# Side-chain substitutions in a minibinder against replication factor A

A phenylalanine sits in a loop just ahead of the last helix in this sequence from replication factor A of Euryarchaeota, a protein that binds single-stranded DNA. Together with that helix and nearby strands, it formed the site for an 88-residue minibinder. All structures and binding outcomes described here were predicted by computation, and none came from an experiment.

Target sequence: MKYNFSVEKDIREIKGDETLVSFVGVVVSIDPSTYTLVIDDGTGAISVSSENLYEMESILRVIGTPYKEGGQVIIDSDIIQDFKDFNIELFRKVQQLEKEVYE

Starting binder sequence: SYREEKAVEAFEAYVELIESAAALSGESLKIVREWFVVFFLRAYEKVPSKRLLRDGLEFTRRKVRKLPESKEKQEFLRAIDEMLEMLN

A model of the two together, with the target as the first chain:
């Protein structure tokens, strides 16, 4: 079964040795000098290398290849979908409630 | 239980998100359907009360039925019916 191309993962589950990962989260930090985003999905935060810049608090789906750099996992993004206009407060509420159900 | 209380709250919050997404676009509704399916499958593994899960799905189905007619609405209803079958 080929879930690693279309199955979303929690950020905390990303080890750095996966071929391809997908996740949805909120931009919490931007470094325009390095084209790096930090995205938080409620389970963790991860650095994403991107060809483009995005706005703080945007909801993004990221599809990309994780790799390790200096002991940290970074995502080399292939595809980024920007869910502009989604209600971010409601999205965060849903994320938090899901986490409390899963524990 | 706490987990069951949070599951009820999650179903309620998902309906709010579903309604918000439907108001944006069919594509947004499709995306939230995908998130909702993952949520349900994970909740199915963790929440012991199948009655609670059935009630949550039926609540969601009632709300989705009230949305404007669209292809994405029908796909959402179909997904809910498939998840209800898992509880039989």
């Amino acid at each position: 079964m080929k879930y690693n191309f279309s199955v979303e993962k929690d950020i905390r589950e990303i080890k750095g040795d996966e071929t391809l990962v997908s996740f949805v989260g909120v931009v919490v930090s931007i470094d325009p000098s390095t084209y790096t985003l930090v995205i938080d999905d409620g389970t963790g935060a991860i650095s994403v290398s991107s060809e483009n810049l995005y706005e703080m608090e945007s909801i993004l789906r990221v599809i990309g290849t994780p790799y390790k750099e200096g002991g940290q996992v970074i995502i080399d993004s292939d595809i980024i979908q920007d869910f502009k206009d989604f209600n971010i407060e409601l999205f965060r509420k849903v994320q938090q409630l899901e986490k409390e159900v899963y524990e | 239980s706490y987990r069951e209380e949070k599951a009820v709250e999650a179903f309620e919050a998902y309906v709010e998100l579903i309604e918000s997404a439907a108001a944006l676009s069919g594509e947004s509704l499709k995306i939230v359907r995908e998130w909702f399916v993952v949520f349900f499958l994970r909740a199915y593994e963790k929440v012991p009360s199948k009655r609670l899960l059935r009630d949550g799905l039926e609540f969601t189905r009632r709300k989705v039925r009230k949305l404007p007619e669209s292809k994405e609405k029908q796909e959402f209803l179909r997904a809910i019916d498939e998840m209800l079958e898992m509880l039989n």

In the starting model, the binder's first helix ran along the target helix from L90 to V101. Its second helix reached the loop phenylalanine, F86, and other target residues including R61, F83 and Y102. Each round made substitutions in the working design, meaning the best binder so far.

Round 1. The first helix received E to Q at position 9, where the glutamate had rested against target L97. The variant was about as good a predicted binder as the start, which remained the working design. Glutamine kept the L97 contact, suggesting that this packing did not depend on a negative charge.

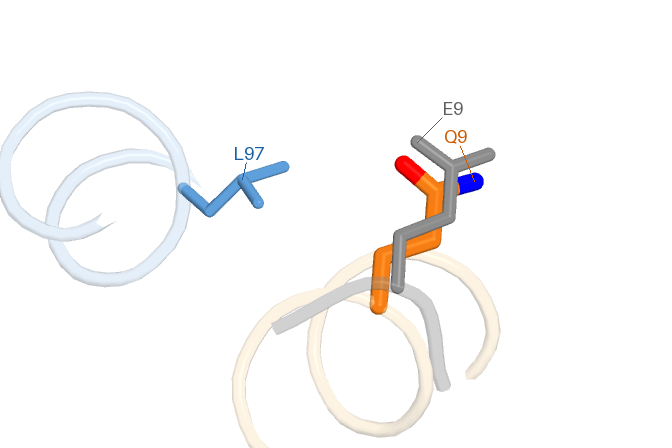
E to Q at position 9 is shown beside target L97, with the old side chain gray, the new one orange and the target blue. These views use one predicted model apiece and draw its polar contacts as dashes; the discussion ignores those that don't recur across predictions.

Round 2. K to G at position 6 was paired with A to I at position 13. In the first helix, the lysine had formed a salt bridge with target E100, and the alanine had touched target K93. The result was a far poorer predicted binder, with no reliable placement on the target. Glycine removed a charge and may have loosened the helix, while isoleucine may have crowded the interface, but their effects could not be separated.

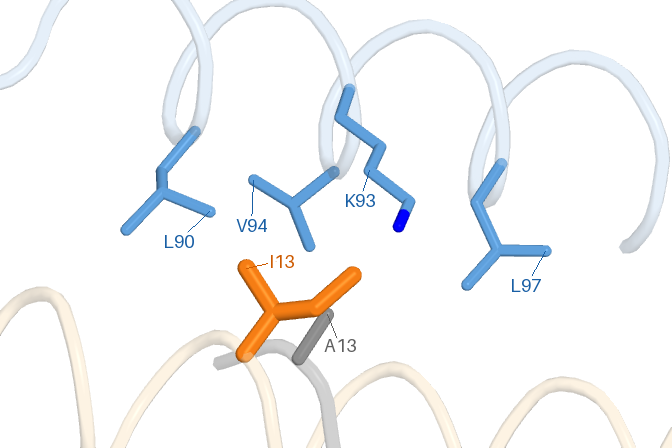
A to I at position 13 is shown with target L90, K93, V94 and L97.

Round 3. The second helix took R to W at position 42 and K to F at position 46. Both old residues had lain against target Y102, and the arginine had also paired with target D10. This made a poorer predicted binder. Tryptophan still met Y102 but could not form the salt bridge, phenylalanine only grazed target V101 and Y102, and binder A7 lost its contact with V101. The rings apparently fitted less well than the flexible, positive side chains.

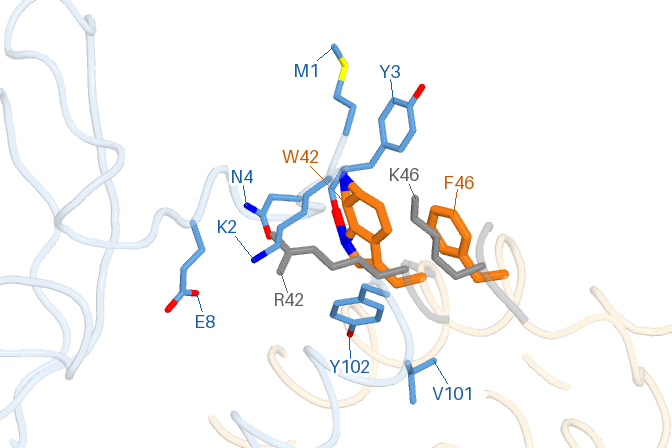
R to W at position 42 and K to F at position 46 appear with target residues including E8, V101 and Y102.

Round 4. E to D at position 34 shortened a second-helix residue that had formed a salt bridge with target R61. Predicted binding was about the same, and the working design stood. Aspartate made no lasting target contact, while binder R42 gained a salt bridge with target E13. Either the original bridge contributed little or the new one offset its loss.

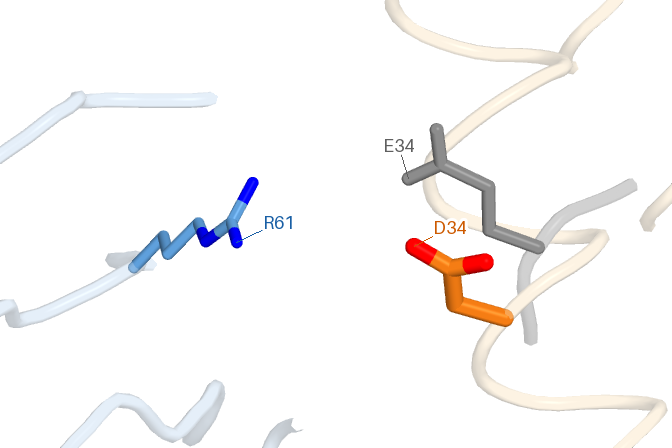
E to D at position 34 is shown near target R61.

Round 5. R to V at position 3 came with A to F at position 13. The arginine had touched target V101 and hydrogen-bonded to its backbone, and the alanine had met target K93. A much poorer predicted binder resulted, and its position on the target was uncertain. Crowding at position 13 would fit both this round and round 2, although losing the arginine could also have mattered.

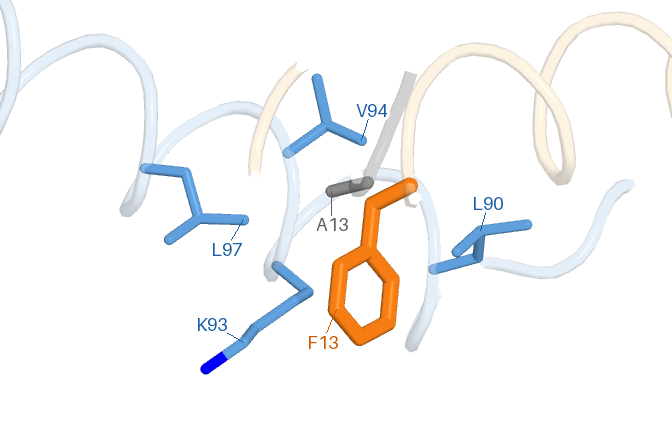
A to F at position 13 appears among target L90, K93, V94 and L97.

Round 6. A to M at position 7 lengthened a first-helix side chain that lay against target V101. The variant was neither a better nor a poorer predicted binder and was not kept. Methionine still touched V101, but binder R3 stopped packing there, while binder W35 and V38 gained contacts with target I59 and E8, respectively. The site seemed to accommodate the extra bulk without rewarding it.

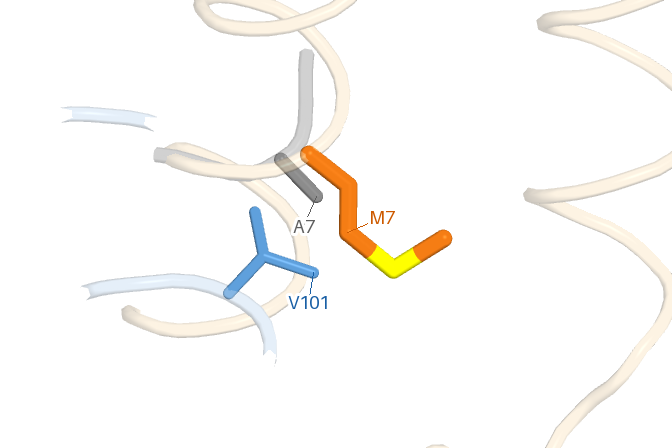
A to M at position 7 is shown beside target V101.

Round 7. Y to R at position 2 was combined with V to E at position 38. The tyrosine had hydrogen-bonded to target E100, whereas the valine, in the second helix, had no consistent partner. The pair gave a comparable predicted binder and was set aside. Arginine made no stable contact, and glutamate reached target F5. Among other shifts, binder R42 traded its bridge to target D10 for a hydrogen bond to the backbone of target S6, so gains and losses may have balanced.

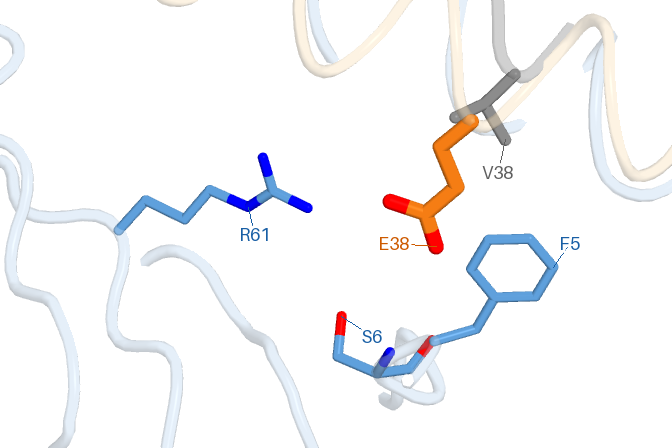
V to E at position 38 is drawn with target F5, S6 and R61.

Round 8. The substitutions were E to R at position 9, which had touched target L97, and R to K at position 42, which had engaged target D10 and Y102. The variant was a similar predicted binder, leaving the working design unchanged. Both new residues kept those contacts, though binder Y2 lost its hydrogen bond. Lysine presumably supplied the charge that paired with D10, and arginine the aliphatic stem that covered L97.

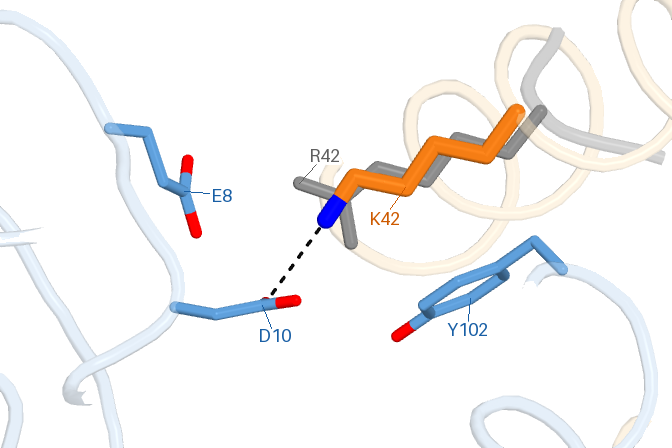
R to K at position 42 appears with target E8, D10 and Y102.

Round 9. A to I at position 13, next to target K93, was tried with K to M at position 46, next to target Y102. This was a far poorer predicted binder. No dependable complex emerged, as in the other rounds that enlarged position 13. That pattern suggested a tight space against the target helix, although position 13 was never changed alone.

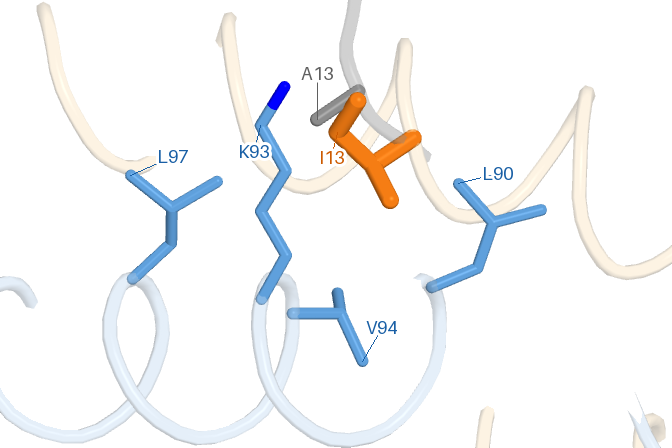
A to I at position 13 is drawn against target L90, K93, V94 and L97.

Round 10. E to I at position 16 accompanied K to M at position 46. The glutamate, in the first helix, had leaned on target L90, and the lysine on target Y102. Again the outcome was a much poorer predicted binder, with no trustworthy contacts to explain it. The methionine shared with round 9 was a possible cause, but so was the branched isoleucine, which is less suited to a helix than glutamate.

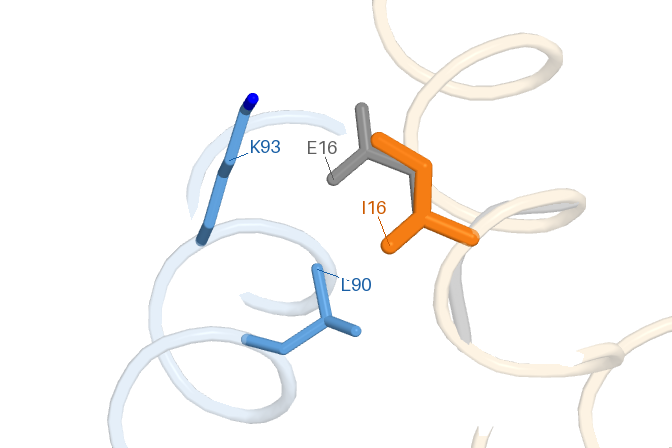
E to I at position 16 is shown near target L90 and K93, with the variant superimposed on the earlier design's pose.

Round 11. I to A at position 31 trimmed a second-helix residue that had touched target F83. The variant was a far better predicted binder and became the working design. Alanine contacted both target R61 and F83. Binder W35 gained packing and a hydrogen bond with target E8, and binder L17 reached target F91, although the bridge from binder R42 to target D10 disappeared. The smaller side chain probably let the helix settle more snugly, improving contacts beyond its own position.

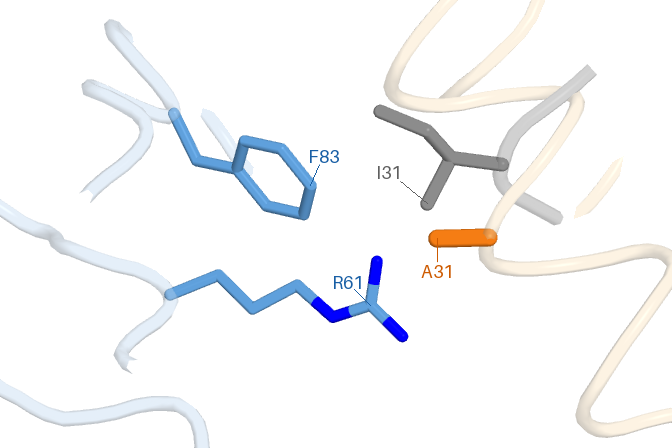
I to A at position 31 is shown with target R61 and F83.

Round 12. The design carrying A31 received Y to E at position 2 and W to M at position 35. The tyrosine had hydrogen-bonded to target E100, and the tryptophan had bonded to target E8 while lying against V24, F86 and F91. Together they gave a far poorer predicted binder. Glutamate found no steady partner, and methionine touched only target F83 and F91. Since position 2 had tolerated a change in round 7, losing the indole ring seemed the likelier cause, though repulsion from E100 was also possible.

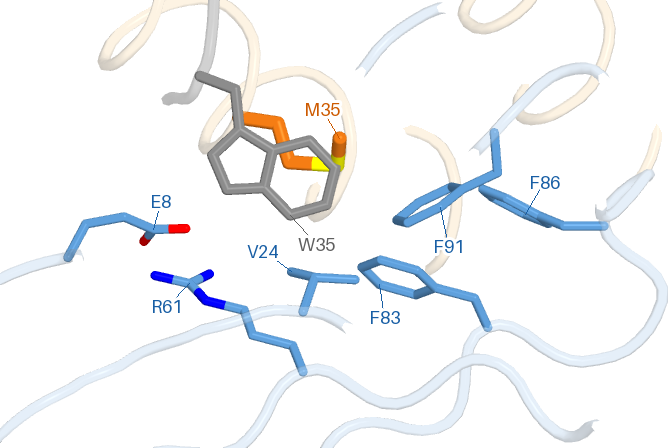
W to M at position 35 appears among target E8, V24, R61, F83, F86 and F91.

Round 13. E to Y at position 9, beside target L97, was joined by R to V at position 33, which had no regular target contact. The variant was a roughly equal predicted binder and was not carried forward. Tyrosine lay against L97 as glutamate, glutamine and arginine had, implying that this contact accepted varied chemistry.

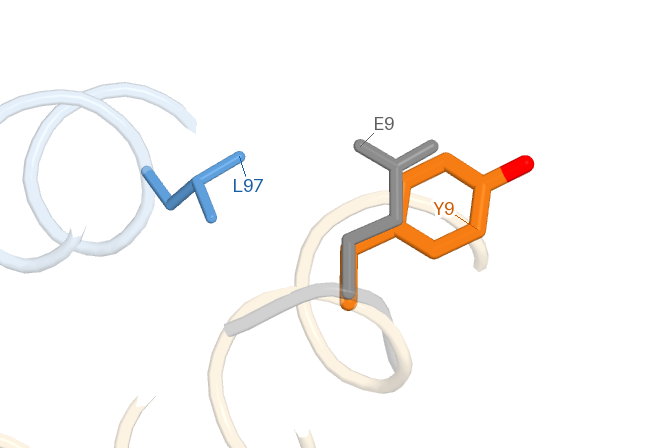
E to Y at position 9 is shown beside target L97.

Round 14. The second helix took S to E at position 28 and Y to K at position 44. The serine had only brushed target F83, and the tyrosine had made no persistent target contact. This yielded a better predicted binder, and both substitutions joined the working design. Glutamate packed against target F83 and F86, while binder L24 lost its F86 contact and the lysine found no partner. The longer side chain at position 28 plausibly covered the aromatic loop better, but neither substitution was tested alone.

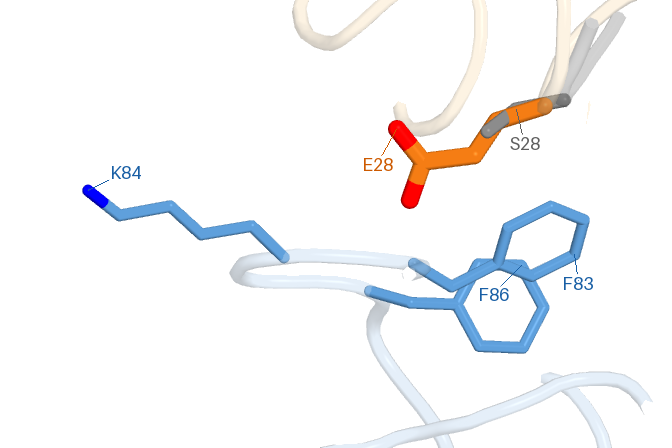
S to E at position 28 is drawn with target F83, K84 and F86.

Round 15. W to L at position 35 replaced a ring that now touched target E8, V24, R61, F83, F86 and F91 and hydrogen-bonded to E8. The single substitution made a far poorer predicted binder. Of those partners, leucine retained only V24. It was probably too small to span the pocket, and its side chain could donate no hydrogen bond.

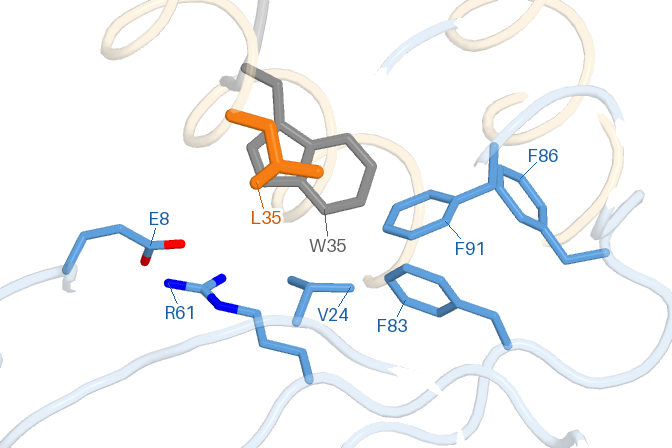
W to L at position 35 is shown among target E8, V24, R61, F83, F86 and F91.

Round 16. W to Q at position 35 put an amide in place of the same ring, which had linked target E8 to the hydrophobic pocket. This too was a much poorer predicted binder. Glutamine merely skimmed target D10, suggesting that a hydrogen-bond donor without a broad nonpolar surface could not hold the site.

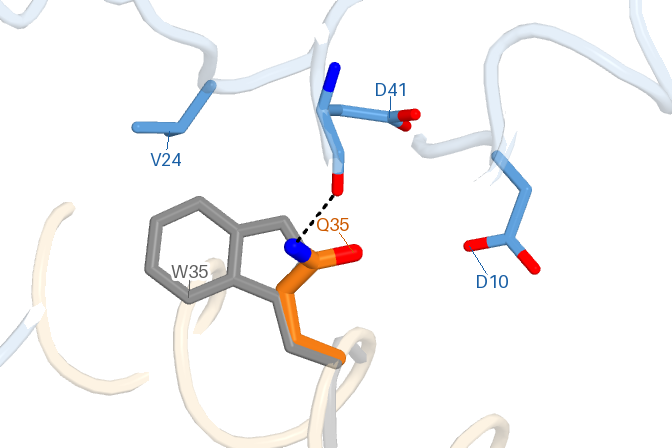
W to Q at position 35 appears with target D10, V24 and D41, with the old binder superimposed on the new pose.

Round 17. A to S at position 31, against target R61 and F83, was combined with W to F at position 35, in the adjoining pocket. The variant was a far poorer predicted binder. Serine kept both contacts and added a hydrogen bond to R61. Phenylalanine touched target E8, V24 and F91, but lost R61, F83, F86 and the hydrogen bond to E8. The smaller ring was the likelier cause given rounds 15 and 16, though serine may have contributed.

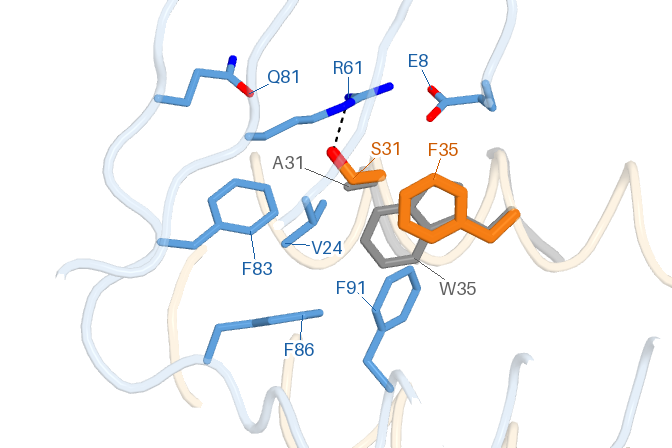
W to F at position 35 and A to S at position 31 are shown with target E8, V24, R61, Q81, F83, F86 and F91.

The working design from round 14 ranked highest overall and was a far better predicted binder than the start, from which it differed by E28, A31 and K44.

Final binder sequence: SYREEKAVEAFEAYVELIESAAALSGEELKAVREWFVVFFLRAKEKVPSKRLLRDGLEFTRRKVRKLPESKEKQEFLRAIDEMLEMLN

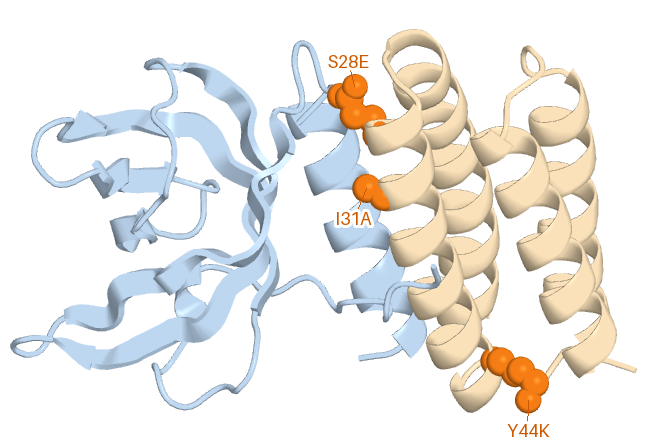
The final complex is shown with the target pale blue, the binder pale orange and the side chains that differ from the start as orange spheres.

For this target, the predictions favored tryptophan at binder position 35, spanning the pocket of target V24, F83, F86 and F91 while hydrogen-bonding to E8. They also favored a small alanine at position 31 against target R61 and F83, and glutamate at 28 over the aromatic loop, tested only alongside lysine at 44. Along the target helix, binder A10, Y14, L17 and F39 supplied hydrophobic packing but were never varied, while position 9 accepted several kinds of side chain.

The models argued against replacing W35 or retaining a bulky isoleucine at 31. On the less certain evidence of paired substitutions, they also favored keeping position 13 small, retaining binder R3, K6 and E16, and leaving positions 42 and 46 positively charged rather than hydrophobic.